Target, a cupin domain-containing protein from Bacteria: MSTTRIFSSSNFLQPTTEGEPIRSVVTESKDATVVAWIVNSGQEIPAHFHPYGQDTWTILSGQGEYYLDAAGTRTAIASGDVVVAPIGCVHGVVNDGDEPLIFISVVSPAEAGYQRIASEDAYHFACK

Starting binder, a nanobody of 120 residues: QVQLQESGGGLVQAGGSLRLSCAASGSTPRFFFMGWYRQAPGKEREQVAGIMIGGSTFYADSVKGRFTISRDNDTVYLQMNSLKPEDTAVYYCAAAAPDPDDPYGDKRYWGQGTQVTVSS

Modelled complex:
């Protein structure tokens, strides 16, 4: 069977059904996982990091407050931005606007790991 | 089944130096974090230093410029210079790896601790 290499993002942006962000895998290989995200108004992707890889977001529409650390430092992101969390860098987002925040995430490599920031015993480290 | 073992603690005069070592043994996972914590009597445990698999480091403000963390595979070191009486504590080695039973969590490993006593 041949592998498709062209994907329409609209096929991966399902209507919202609950109060949590919607995550849809577009494609995956050992080298990367490509994911479409919908973060509706008032929703959050909590602060986290990838211990073995990078997470790159391309913002397709909407806006949000992107987390730069676990201490509450944030910066605005909007349609057209490319946002990069290098290996080990804390990131996340809250949508404090009125419209859906929609973006494509590329996590590379696919086996990048995922660690939430624990409230009791946080690891303190500098993002490079 | 994973054991972390500290060494290098002891009694030292203020202004002196000590070098702590911690080696992991057993069926060690791929630790993405290794670090040092300390606890003085009656106080909460605090992180002194940390090092990530990618090389990023952390130091508590109270030790910055005096302590240096380094790592060689599953062995982590803490070089402690210009020691002060307030550095007196039990020092614990710690490590973290992905939790095989929780895809979003980590599993933490702790050593038994080594006493560091700095006399004035």
């Amino acid at each position: 069977m041949s592998t498709t290499r062209i994907f329409s993002s609209s096929n991966f942006l399902q209507p919202t059904t609950e109060g949590e962000p919607i995550r849809s895998v577009v494609t995956e290989s050992k080298d990367a996982t490509v994911v479409a995200w919908i973060v509706n108004s008032g929703q959050e992707i909590p602060a986290h990091f990838h211990p073995y890889g990078q997470d790159t977001w391309t913002i397709l529409s909407g806006q949000g407050e992107y987390y730069l650390d676990a201490a509450g430092t944030r910066t605005a992101i909007a349609s057209g931005d490319v946002v990069v969390a290098p290996i080990g860098c804390v990131h996340g987002v809250v949508n404090d606007g009125d419209e859906p925040l929609i973006f494509i995430s590329v996590v590379s490599p696919a086996e990048a790991g995922y660690q939430r920031i624990a409230s009791e015993d946080a690891y303190h480290f500098a993002c490079k | 089944q994973v054991q972390l073992q500290e060494s290098g603690g002891g009694l030292v005069q203020a202004g002196g130096s000590l070098r702590l070592s911690c080696a992991a043994s057993g069926s060690t996972p791929r630790f993405f974090f290794m670090g040092w914590y300390r606890q003085a009597p009656g106080k909460e445990r605090e992180q002194v230093a940390g090092i990530m698999i990618g090389g990023s480091t952390f130091y508590a403000d109270s030790v910055k410029g005096r302590f240096t963390i380094s790592r060689d595979n599953d062995t982590v070191y803490l070089q402690m210079n210009s020691l002060k009486p307030e550095d007196t504590a039990v020092y614990y080695c710690a490590a973290a790896a992905p939790d095989p039973d929780d895809p979003y969590g980590d599993k933490r490993y702790w050593g038994q601790g080594t006493q560091v006593t700095v006399s004035s």

Binder residues are numbered sequentially along the chain shown, not by an antibody scheme. CDR1, CDR2 and CDR3 are the nanobody's three variable loops; the rest is framework.

The site on the target combines loop residues Phe49, Pro51 and Tyr52, the stretch Ile87 to Cys89, and the segment from Tyr114 to Cys127, which includes a short helical turn at Ser119, Glu120 and Asp121. It offers aromatic rings (Phe49, Tyr52, Tyr123, Phe125), two acids (Glu120, Asp121) and one nearby base (Arg116).

Structures and outcomes alike are computed, not measured: every effect reported here rests on how a structure prediction model rates the interface. The starting design has no reliably predicted placement on the target, so its contacts cannot be read.

## Trial 1: R30N + F32Y

Both substitutions are in the binder's CDR1. Once R30N + F32Y is in the sequence, affinity is predicted to be lower than for the best design so far, which is still the starting design. Asn30 replaces a long, positive side chain with a short neutral one, and Tyr32 adds a hydroxyl to an aromatic ring. Neither version is placed reliably, so contacts do not explain the drop. Neither substitution is carried forward.

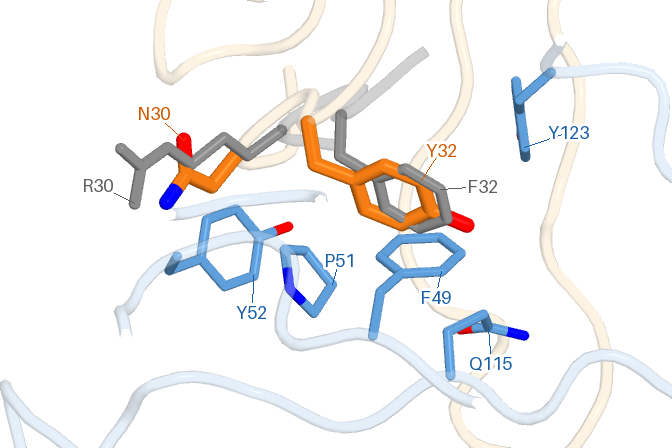
Close-up of R30N and F32Y, with the old side chains gray, the new ones orange and target residues Phe49, Pro51, Tyr52, Gln115 and Tyr123 blue. Only one of the repeated predictions is pictured each time, with dashes for its possible hydrogen bonds; the text counts only contacts that most of the models share.

## Trial 2: F58I + R108Y

F58I is in CDR2 and R108Y in CDR3. The predicted interaction between the target and the F58I + R108Y variant suffers relative to the best design so far. Ile58 stays greasy but loses the aromatic ring; Tyr108 gains a ring but loses the positive charge. With no dependable pose before or after, the contacts cannot say which change matters. The starting design stays in place.

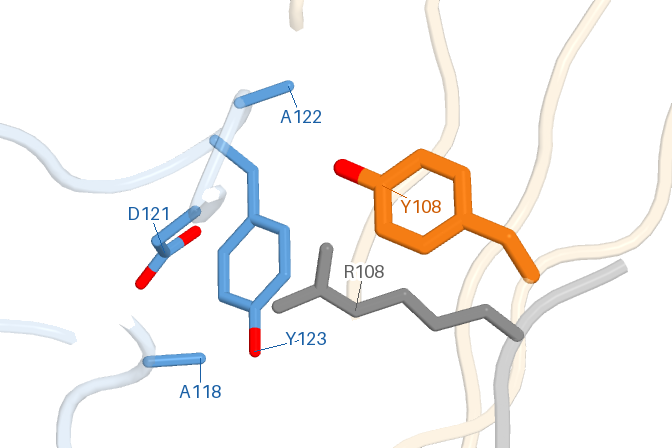
Close-up of R108Y, with target residues Ala118, Asp121, Ala122 and Tyr123.

## Trial 3: R30F + D106Y

R30F is in CDR1 and D106Y in CDR3. Predicted engagement of the target by the R30F + D106Y variant persists about unchanged against the best design so far. Each substitution trades a charged side chain, one positive and one negative, for an aromatic one. The placement remains unreliable, so this near-tie has no explanation in the contacts. The starting design is kept.

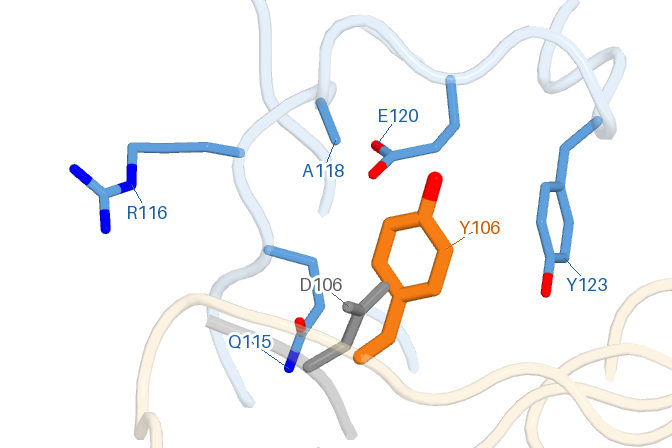
Close-up of D106Y, with target residues Gln115, Arg116, Ala118, Glu120 and Tyr123.

## Trial 4: P98K + R108K

Both substitutions are in CDR3. Once P98K + R108K is in the sequence, affinity is predicted to be lower than for the best design so far. Lys98 puts a flexible positive chain where a rigid proline was, while Lys108 keeps the charge of Arg108 in a different shape. Again no pose is trustworthy on either side, and the contacts leave the result unexplained. Neither lysine is kept.

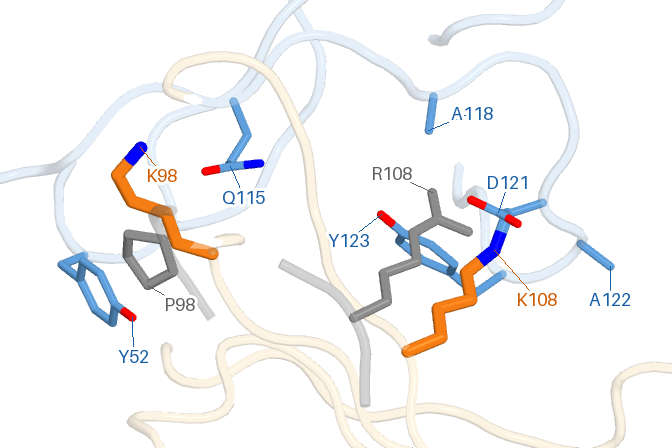
Close-up of P98K and R108K, with target residues Tyr52, Gln115, Ala118, Asp121, Ala122 and Tyr123.

## Trial 5: S56N + Y104G

S56N is in CDR2 and Y104G in CDR3. The interaction between the target and the S56N + Y104G variant is predicted to benefit greatly compared with the best design so far. Contacts can now be read. Asn56 lightly touches the target's Cys89, Phe125, Cys127 and Lys128, and Gly104 forms a backbone-to-backbone hydrogen bond with Arg116. A likely reason is that glycine, having no side chain, lets the two backbones come close. The trial does not separate the two substitutions, and both are carried forward.

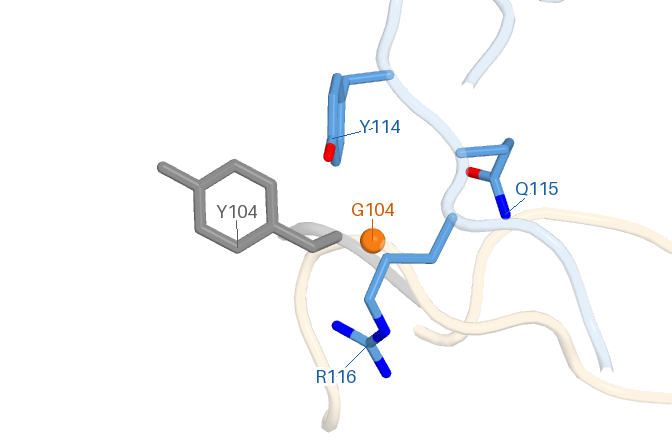
Close-up of Y104G, with target residues Tyr114, Gln115 and Arg116.

## Trial 6: G50P + G104Y

G50P is in CDR2; G104Y, in CDR3, restores the starting residue. Predicted engagement of the target by the G50P + G104Y variant wanes greatly against the best design so far. Beforehand, Gly50 makes slight contact with the target's Phe125, and Gly104 holds its backbone hydrogen bond with Arg116. Afterwards the reliable pose is gone, and both contacts with it. Tyr104's bulk may block the close backbone approach, though Pro50 could share the blame. Gly50 and Gly104 stay.

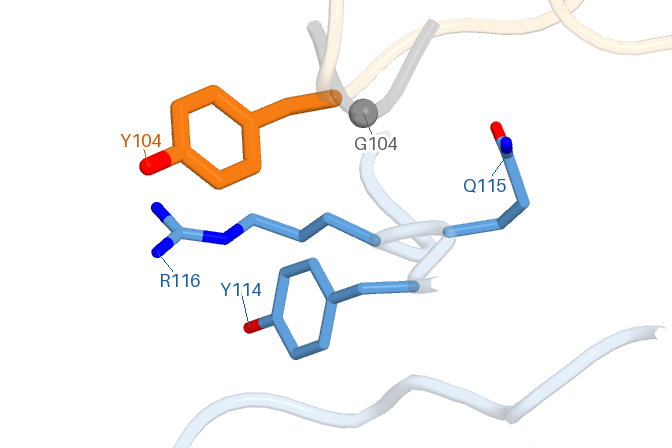
Close-up of G104Y, with target residues Tyr114, Gln115 and Arg116.

## Trial 7: F33P + I53V

F33P is in CDR1 and I53V in CDR2. Once F33P + I53V is in the sequence, affinity is predicted to be far lower than for the best design so far. Phe33 rests against the target's Tyr123, and Ile53 against Tyr52; the variant has no dependable placement. Pro33 has no aromatic ring to offer Tyr123, which may contribute, whereas Val53 is only slightly smaller than isoleucine. The two effects are not separated, and neither substitution is kept.

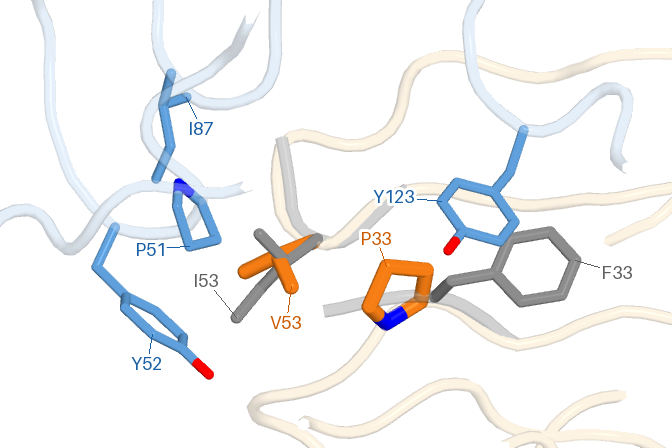
Close-up of F33P and I53V, the variant laid onto the earlier design's pose, with target residues Pro51, Tyr52, Ile87 and Tyr123.

## Trial 8: I53L + D106R

I53L is in CDR2 and D106R in CDR3. The interaction between the target and the I53L + D106R variant is predicted to benefit relative to the best design so far. Leu53 covers Tyr52 much as Ile53 does. Asp106 has a single hydrogen bond to Tyr123; Arg106 lies against Tyr123, hydrogen-bonds to Gln115 and to the backbone of Arg116, and forms a salt bridge with Asp121. The positive charge probably suits that acid better than the original negative one. Elsewhere, Arg108 loses its packing contact with Asp121. Both substitutions are carried forward, without proof of which one helps.

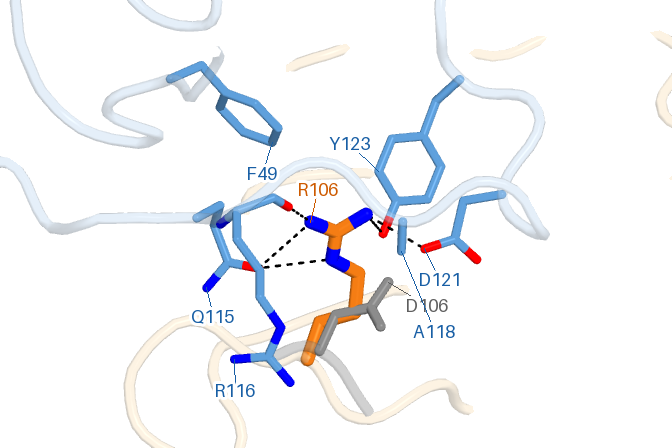
Close-up of D106R, with target residues Phe49, Gln115, Arg116, Ala118, Asp121 and Tyr123.

## Trial 9: F32Y + D102A + R108W

F32Y is in CDR1; D102A and R108W are in CDR3. Predicted engagement of the target by the F32Y + D102A + R108W variant wanes greatly against the best design so far. Phe32 nestles among Phe49, Pro51, Tyr52, Gln115 and Tyr123, while Asp102 pairs with Arg116 and Arg108 with Asp121 through salt bridges. The variant loses its reliable pose. Alanine and tryptophan carry no charge, so losing both salt bridges is a plausible cause, though Tyr32 may add to it. All three substitutions are dropped.

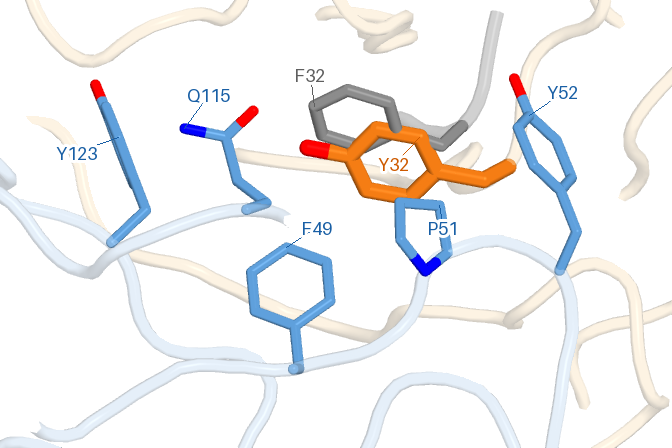
Close-up of F32Y, with target residues Phe49, Pro51, Tyr52, Gln115 and Tyr123.

## Trial 10: F58A + R106S

F58A is in CDR2 and R106S in CDR3. Once F58A + R106S is in the sequence, affinity is predicted to be about unchanged from the best design so far. Phe58 lies against the target's Phe125; Ala58 only grazes Phe125 and Tyr123. Ser106 gives up the hydrogen bonds and salt bridge of Arg106 for light contact with Gln115 and Ser119. So much lost contact with so little effect is not explained by the contacts themselves. The best design so far keeps Phe58 and Arg106.

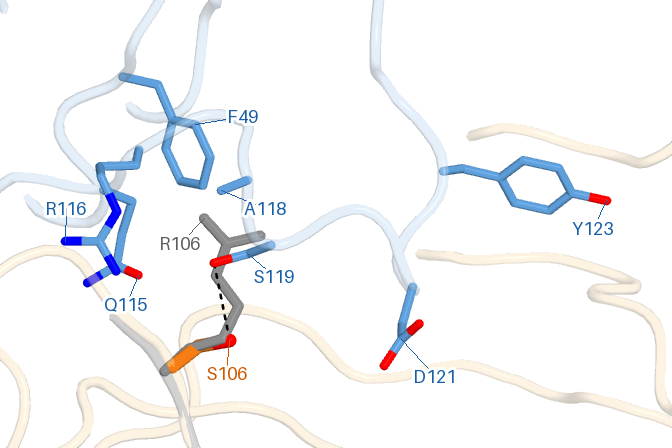
Close-up of R106S, with target residues Phe49, Gln115, Arg116, Ala118, Ser119, Asp121 and Tyr123.

## Trial 11: F58A + G105T + R106Y

F58A is in CDR2; G105T and R106Y are neighbors in CDR3. The interaction between the target and the F58A + G105T + R106Y variant is predicted to suffer greatly relative to the best design so far. Ala58 has no lasting contact here. Gly105's backbone hydrogen bond to Gln115 gives way to a glancing touch from Thr105. Tyr106 covers Ala118, Asp121 and Phe125 and hydrogen-bonds to Asp121, but has no charge for a salt bridge. Pro103's backbone hydrogen bond shifts from Arg116 to Gln115. The added side chain at 105 may disturb the backbone contact, but the three effects are not separated. None is kept.

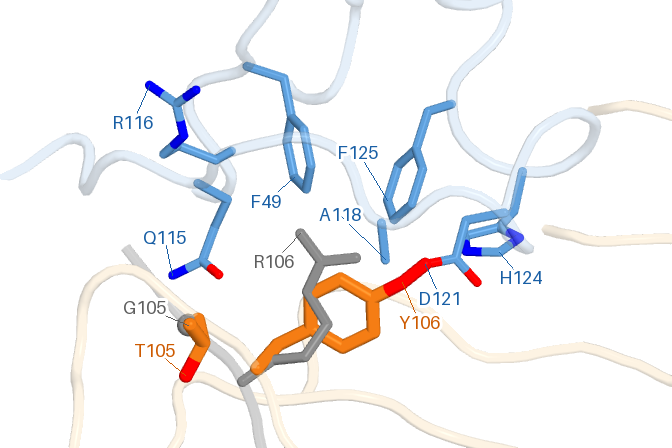
Close-up of G105T and R106Y, with target residues Phe49, Gln115, Arg116, Ala118, Asp121, His124 and Phe125.

## Trial 12: P103D + G104S

Both substitutions are in CDR3. Predicted engagement of the target by the P103D + G104S variant wanes greatly against the best design so far. Pro103 and Gly104 each make a backbone hydrogen bond with the target's Arg116, and both bonds vanish: Asp103 has no steady contact, and Ser104 just brushes Gln115 and Arg116. The salt bridge from Asp102 to Arg116 also goes, while Asn56's side chain gains a hydrogen bond to the backbone of Ile87. Even serine's small side chain may crowd the backbone contact at 104, though Asp103 may matter too. Pro103 and Gly104 remain.

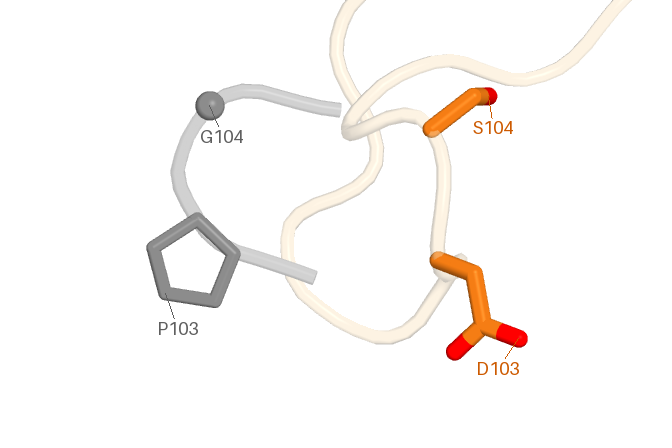
Close-up of P103D and G104S, the old binder laid onto the new pose, with no target residue close enough to be drawn.

## Trial 13: M52L + L53I + F58A

All three substitutions are in CDR2, and L53I restores the starting residue. Once M52L + L53I + F58A is in the sequence, affinity is predicted to be higher than for the best design so far. Met52 touches Phe49, Tyr123 and Phe125; Leu52 settles on Gly88 and Phe125. Ile53 still covers Tyr52, and Ala58 now meets both Tyr123 and Phe125. Phe33 gains contact with Glu120, as does framework residue Gln47, whose side chain also hydrogen-bonds to that residue's backbone. Arg108 loses its salt bridge with Asp121. Smaller side chains at 52 and 58 may let the binder sit closer, but no single substitution can be credited. All three are carried forward.

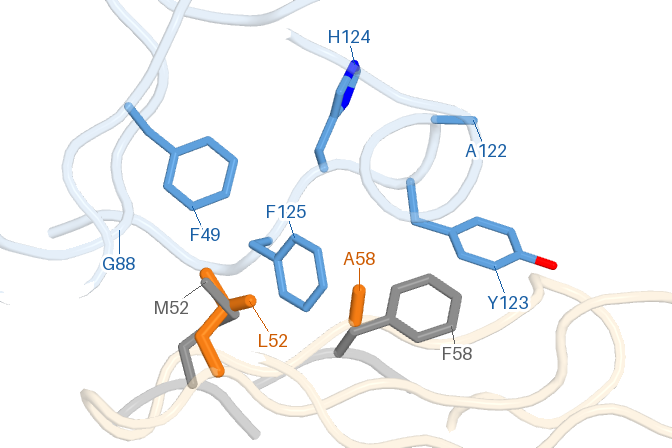
Close-up of M52L and F58A, with target residues Phe49, Gly88, Ala122, Tyr123, His124 and Phe125.

## Trial 14: A58K + R106D

A58K is in CDR2; R106D, in CDR3, restores the starting residue. The interaction between the target and the A58K + R106D variant is predicted to suffer greatly relative to the best design so far. Lys58 keeps contact with Phe125 but not Tyr123. Arg106, which forms salt bridges with Glu120 and Asp121, becomes an aspartate that touches and hydrogen-bonds to Tyr123 but sits near Asp121 with the same charge. Repulsion there is a likely contributor. Phe33 and Gln47 also lose their contacts with Glu120. Ala58 and Arg106 stay.

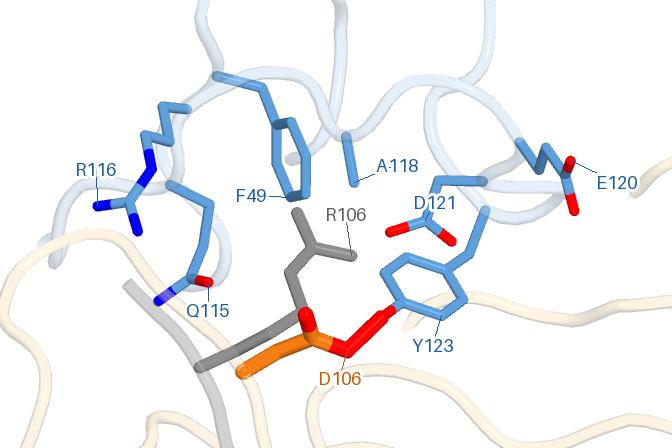
Close-up of R106D, with target residues Phe49, Gln115, Arg116, Ala118, Glu120, Asp121 and Tyr123.

## Trial 15: F32H + F33R + T57L

F32H and F33R are in CDR1, and T57L is in CDR2. Predicted engagement of the target by the F32H + F33R + T57L variant wanes greatly against the best design so far. His32 keeps Pro51 and Tyr52 but loses Phe49 and Gln115; Arg33 keeps Phe125 but loses Glu120. Leu57 retains the backbone-to-backbone hydrogen bond with Ala126. Arg108 gains a salt bridge with Asp121, yet Gln47 loses Glu120 and Asn56 its hydrogen bond to Ile87. Histidine's more polar ring may suit the greasy surroundings of position 32 less well. None of the three is kept.

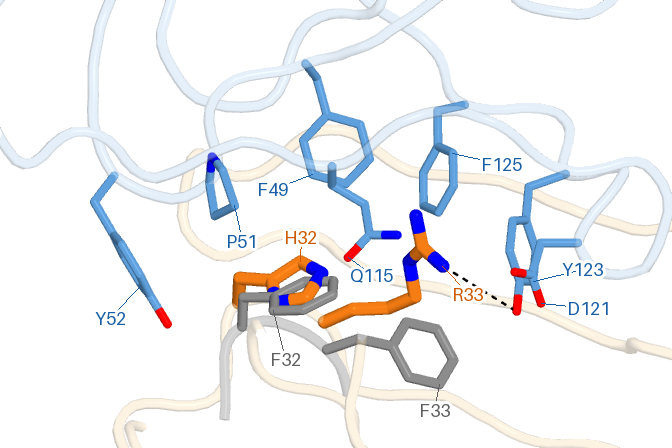
Close-up of F32H and F33R, with target residues Phe49, Pro51, Tyr52, Gln115, Asp121, Tyr123 and Phe125.

## Trial 16: G50W + L52R

Both substitutions are in CDR2. Once G50W + L52R is in the sequence, affinity is predicted to be lower than for the best design so far. Trp50 lies against Glu120 and Phe125, where Gly50 makes only slight contact with Phe125. Arg52 gains a salt bridge with Asp121 and a side-chain hydrogen bond to the backbone of Gly88, and still touches Phe125. In exchange, Phe33 loses Phe125 and Gln47 loses Glu120. Tryptophan's bulk may push these neighbors aside. Gly50 and Leu52 are retained.

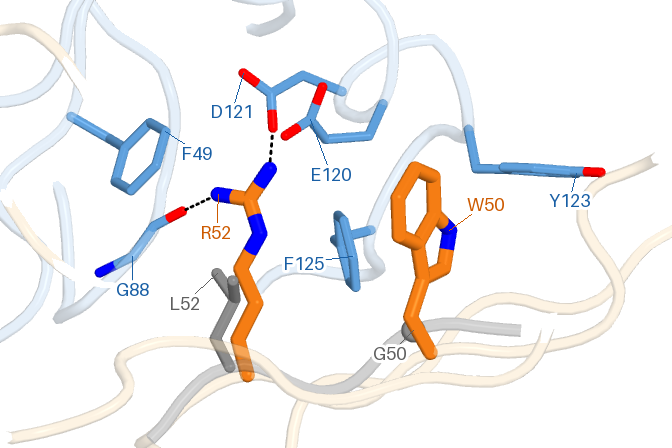
Close-up of G50W and L52R, with target residues Phe49, Gly88, Glu120, Asp121, Tyr123 and Phe125.

## Trial 17: A58Y + D102W + G105L

A58Y is in CDR2; D102W and G105L are in CDR3. The interaction between the target and the A58Y + D102W + G105L variant is predicted to suffer greatly relative to the best design so far. Ala58 touches Tyr123 and Phe125, Asp102 forms a salt bridge with Arg116, and Gly105's backbone hydrogen-bonds to Gln115. No reliable pose survives the change. Trp102 cannot replace the negative charge facing Arg116, one probable factor among three. None is carried forward.

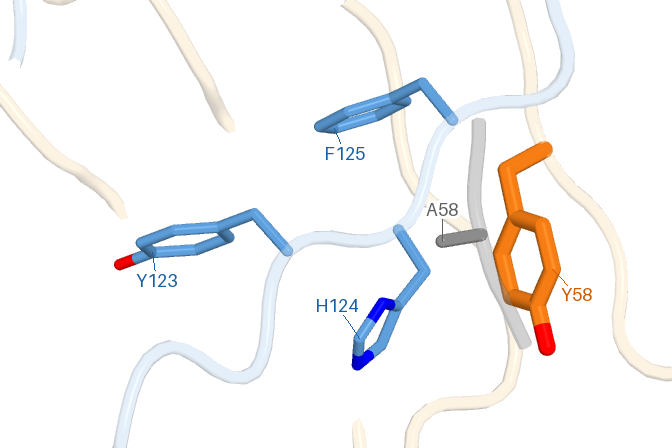
Close-up of A58Y, with target residues Tyr123, His124 and Phe125.

## Trial 18: R30S + G54N + R108K

R30S is in CDR1, G54N in CDR2 and R108K in CDR3. Predicted engagement of the target by the R30S + G54N + R108K variant wanes greatly against the best design so far. Ser30 keeps the backbone hydrogen bond to Tyr52 but is probably too short to cover that ring as Arg30 does. Asn54 rests on Ile87 and its side chain hydrogen-bonds to the backbone there, while Asn56 loses its own such bond. Lys108 keeps the salt bridge with Glu120 but not the packing. Phe33 and Gln47 lose Glu120 as well. All three substitutions are dropped.

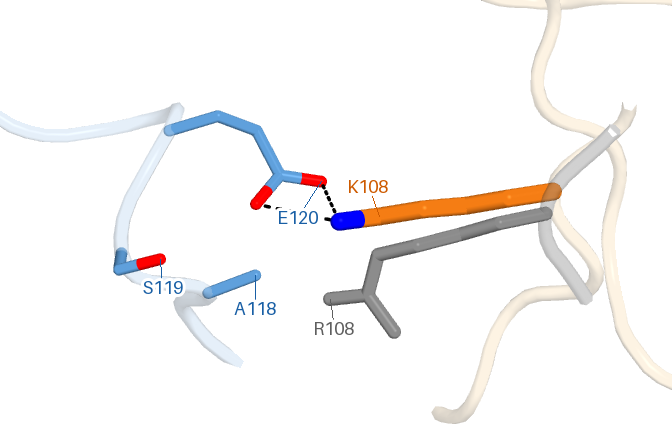
Close-up of R108K, with target residues Ala118, Ser119 and Glu120.

## The best design overall

The design from trial 13 stands as the overall best, predicted to bind far better than the start. It differs from the starting sequence by M52L, S56N, F58A, Y104G and D106R: QVQLQESGGGLVQAGGSLRLSCAASGSTPRFFFMGWYRQAPGKEREQVAGILIGGNTAYADSVKGRFTISRDNDTVYLQMNSLKPEDTAVYYCAAAAPDPDDPGGRKRYWGQGTQVTVSS

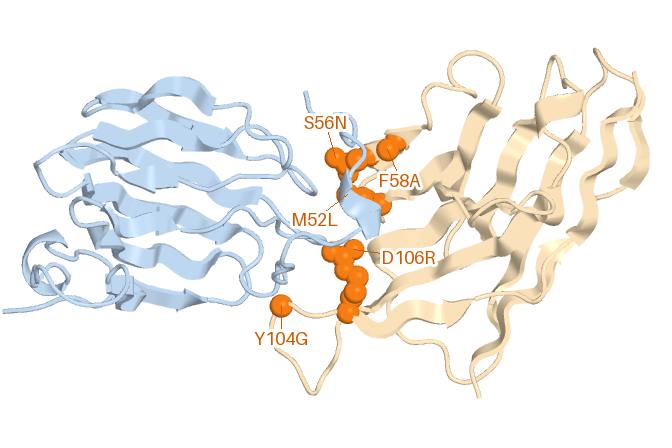
The whole final complex, with the target pale blue, the binder pale orange and the side chains that differ from the start shown as orange spheres.

## What this target wants from a binder

The predictions favor a CDR3 that brings its backbone close to Gln115 and Arg116. Glycine is the best residue tried at 104 and 105, and every larger side chain tested there comes with a large predicted loss, though always alongside other substitutions. Asp102 offers a negative charge to Arg116, and neutral replacements coincide with losing the pose.

Beside the acids Glu120 and Asp121, positive side chains look best. Arg106 is in the best design and aspartate there does badly, but the near-tie with serine in trial 10 leaves its exact worth uncertain. Arginine is favored at 108; lysine keeps the charge, yet both variants containing it fare worse.

Around the target's rings, the predictions favor phenylalanine at 32 and 33, and a greasy residue at 53, where isoleucine and leucine both serve. In CDR2, compact side chains suit the final pose: Gly50, Leu52 and Ala58. Asn56 adds side-chain hydrogen bonds to the backbones of Ile87 and Ala126.

What to avoid, on this evidence, is bulk at 50, 104 and 105, a negative charge at 106, and polar replacements for Phe32. New contacts alone are a poor guide: Trp50 and Arg52 gain several, and their variant is still predicted to bind less well. Because every trial combines substitutions, these are leanings to test one at a time, not settled rules.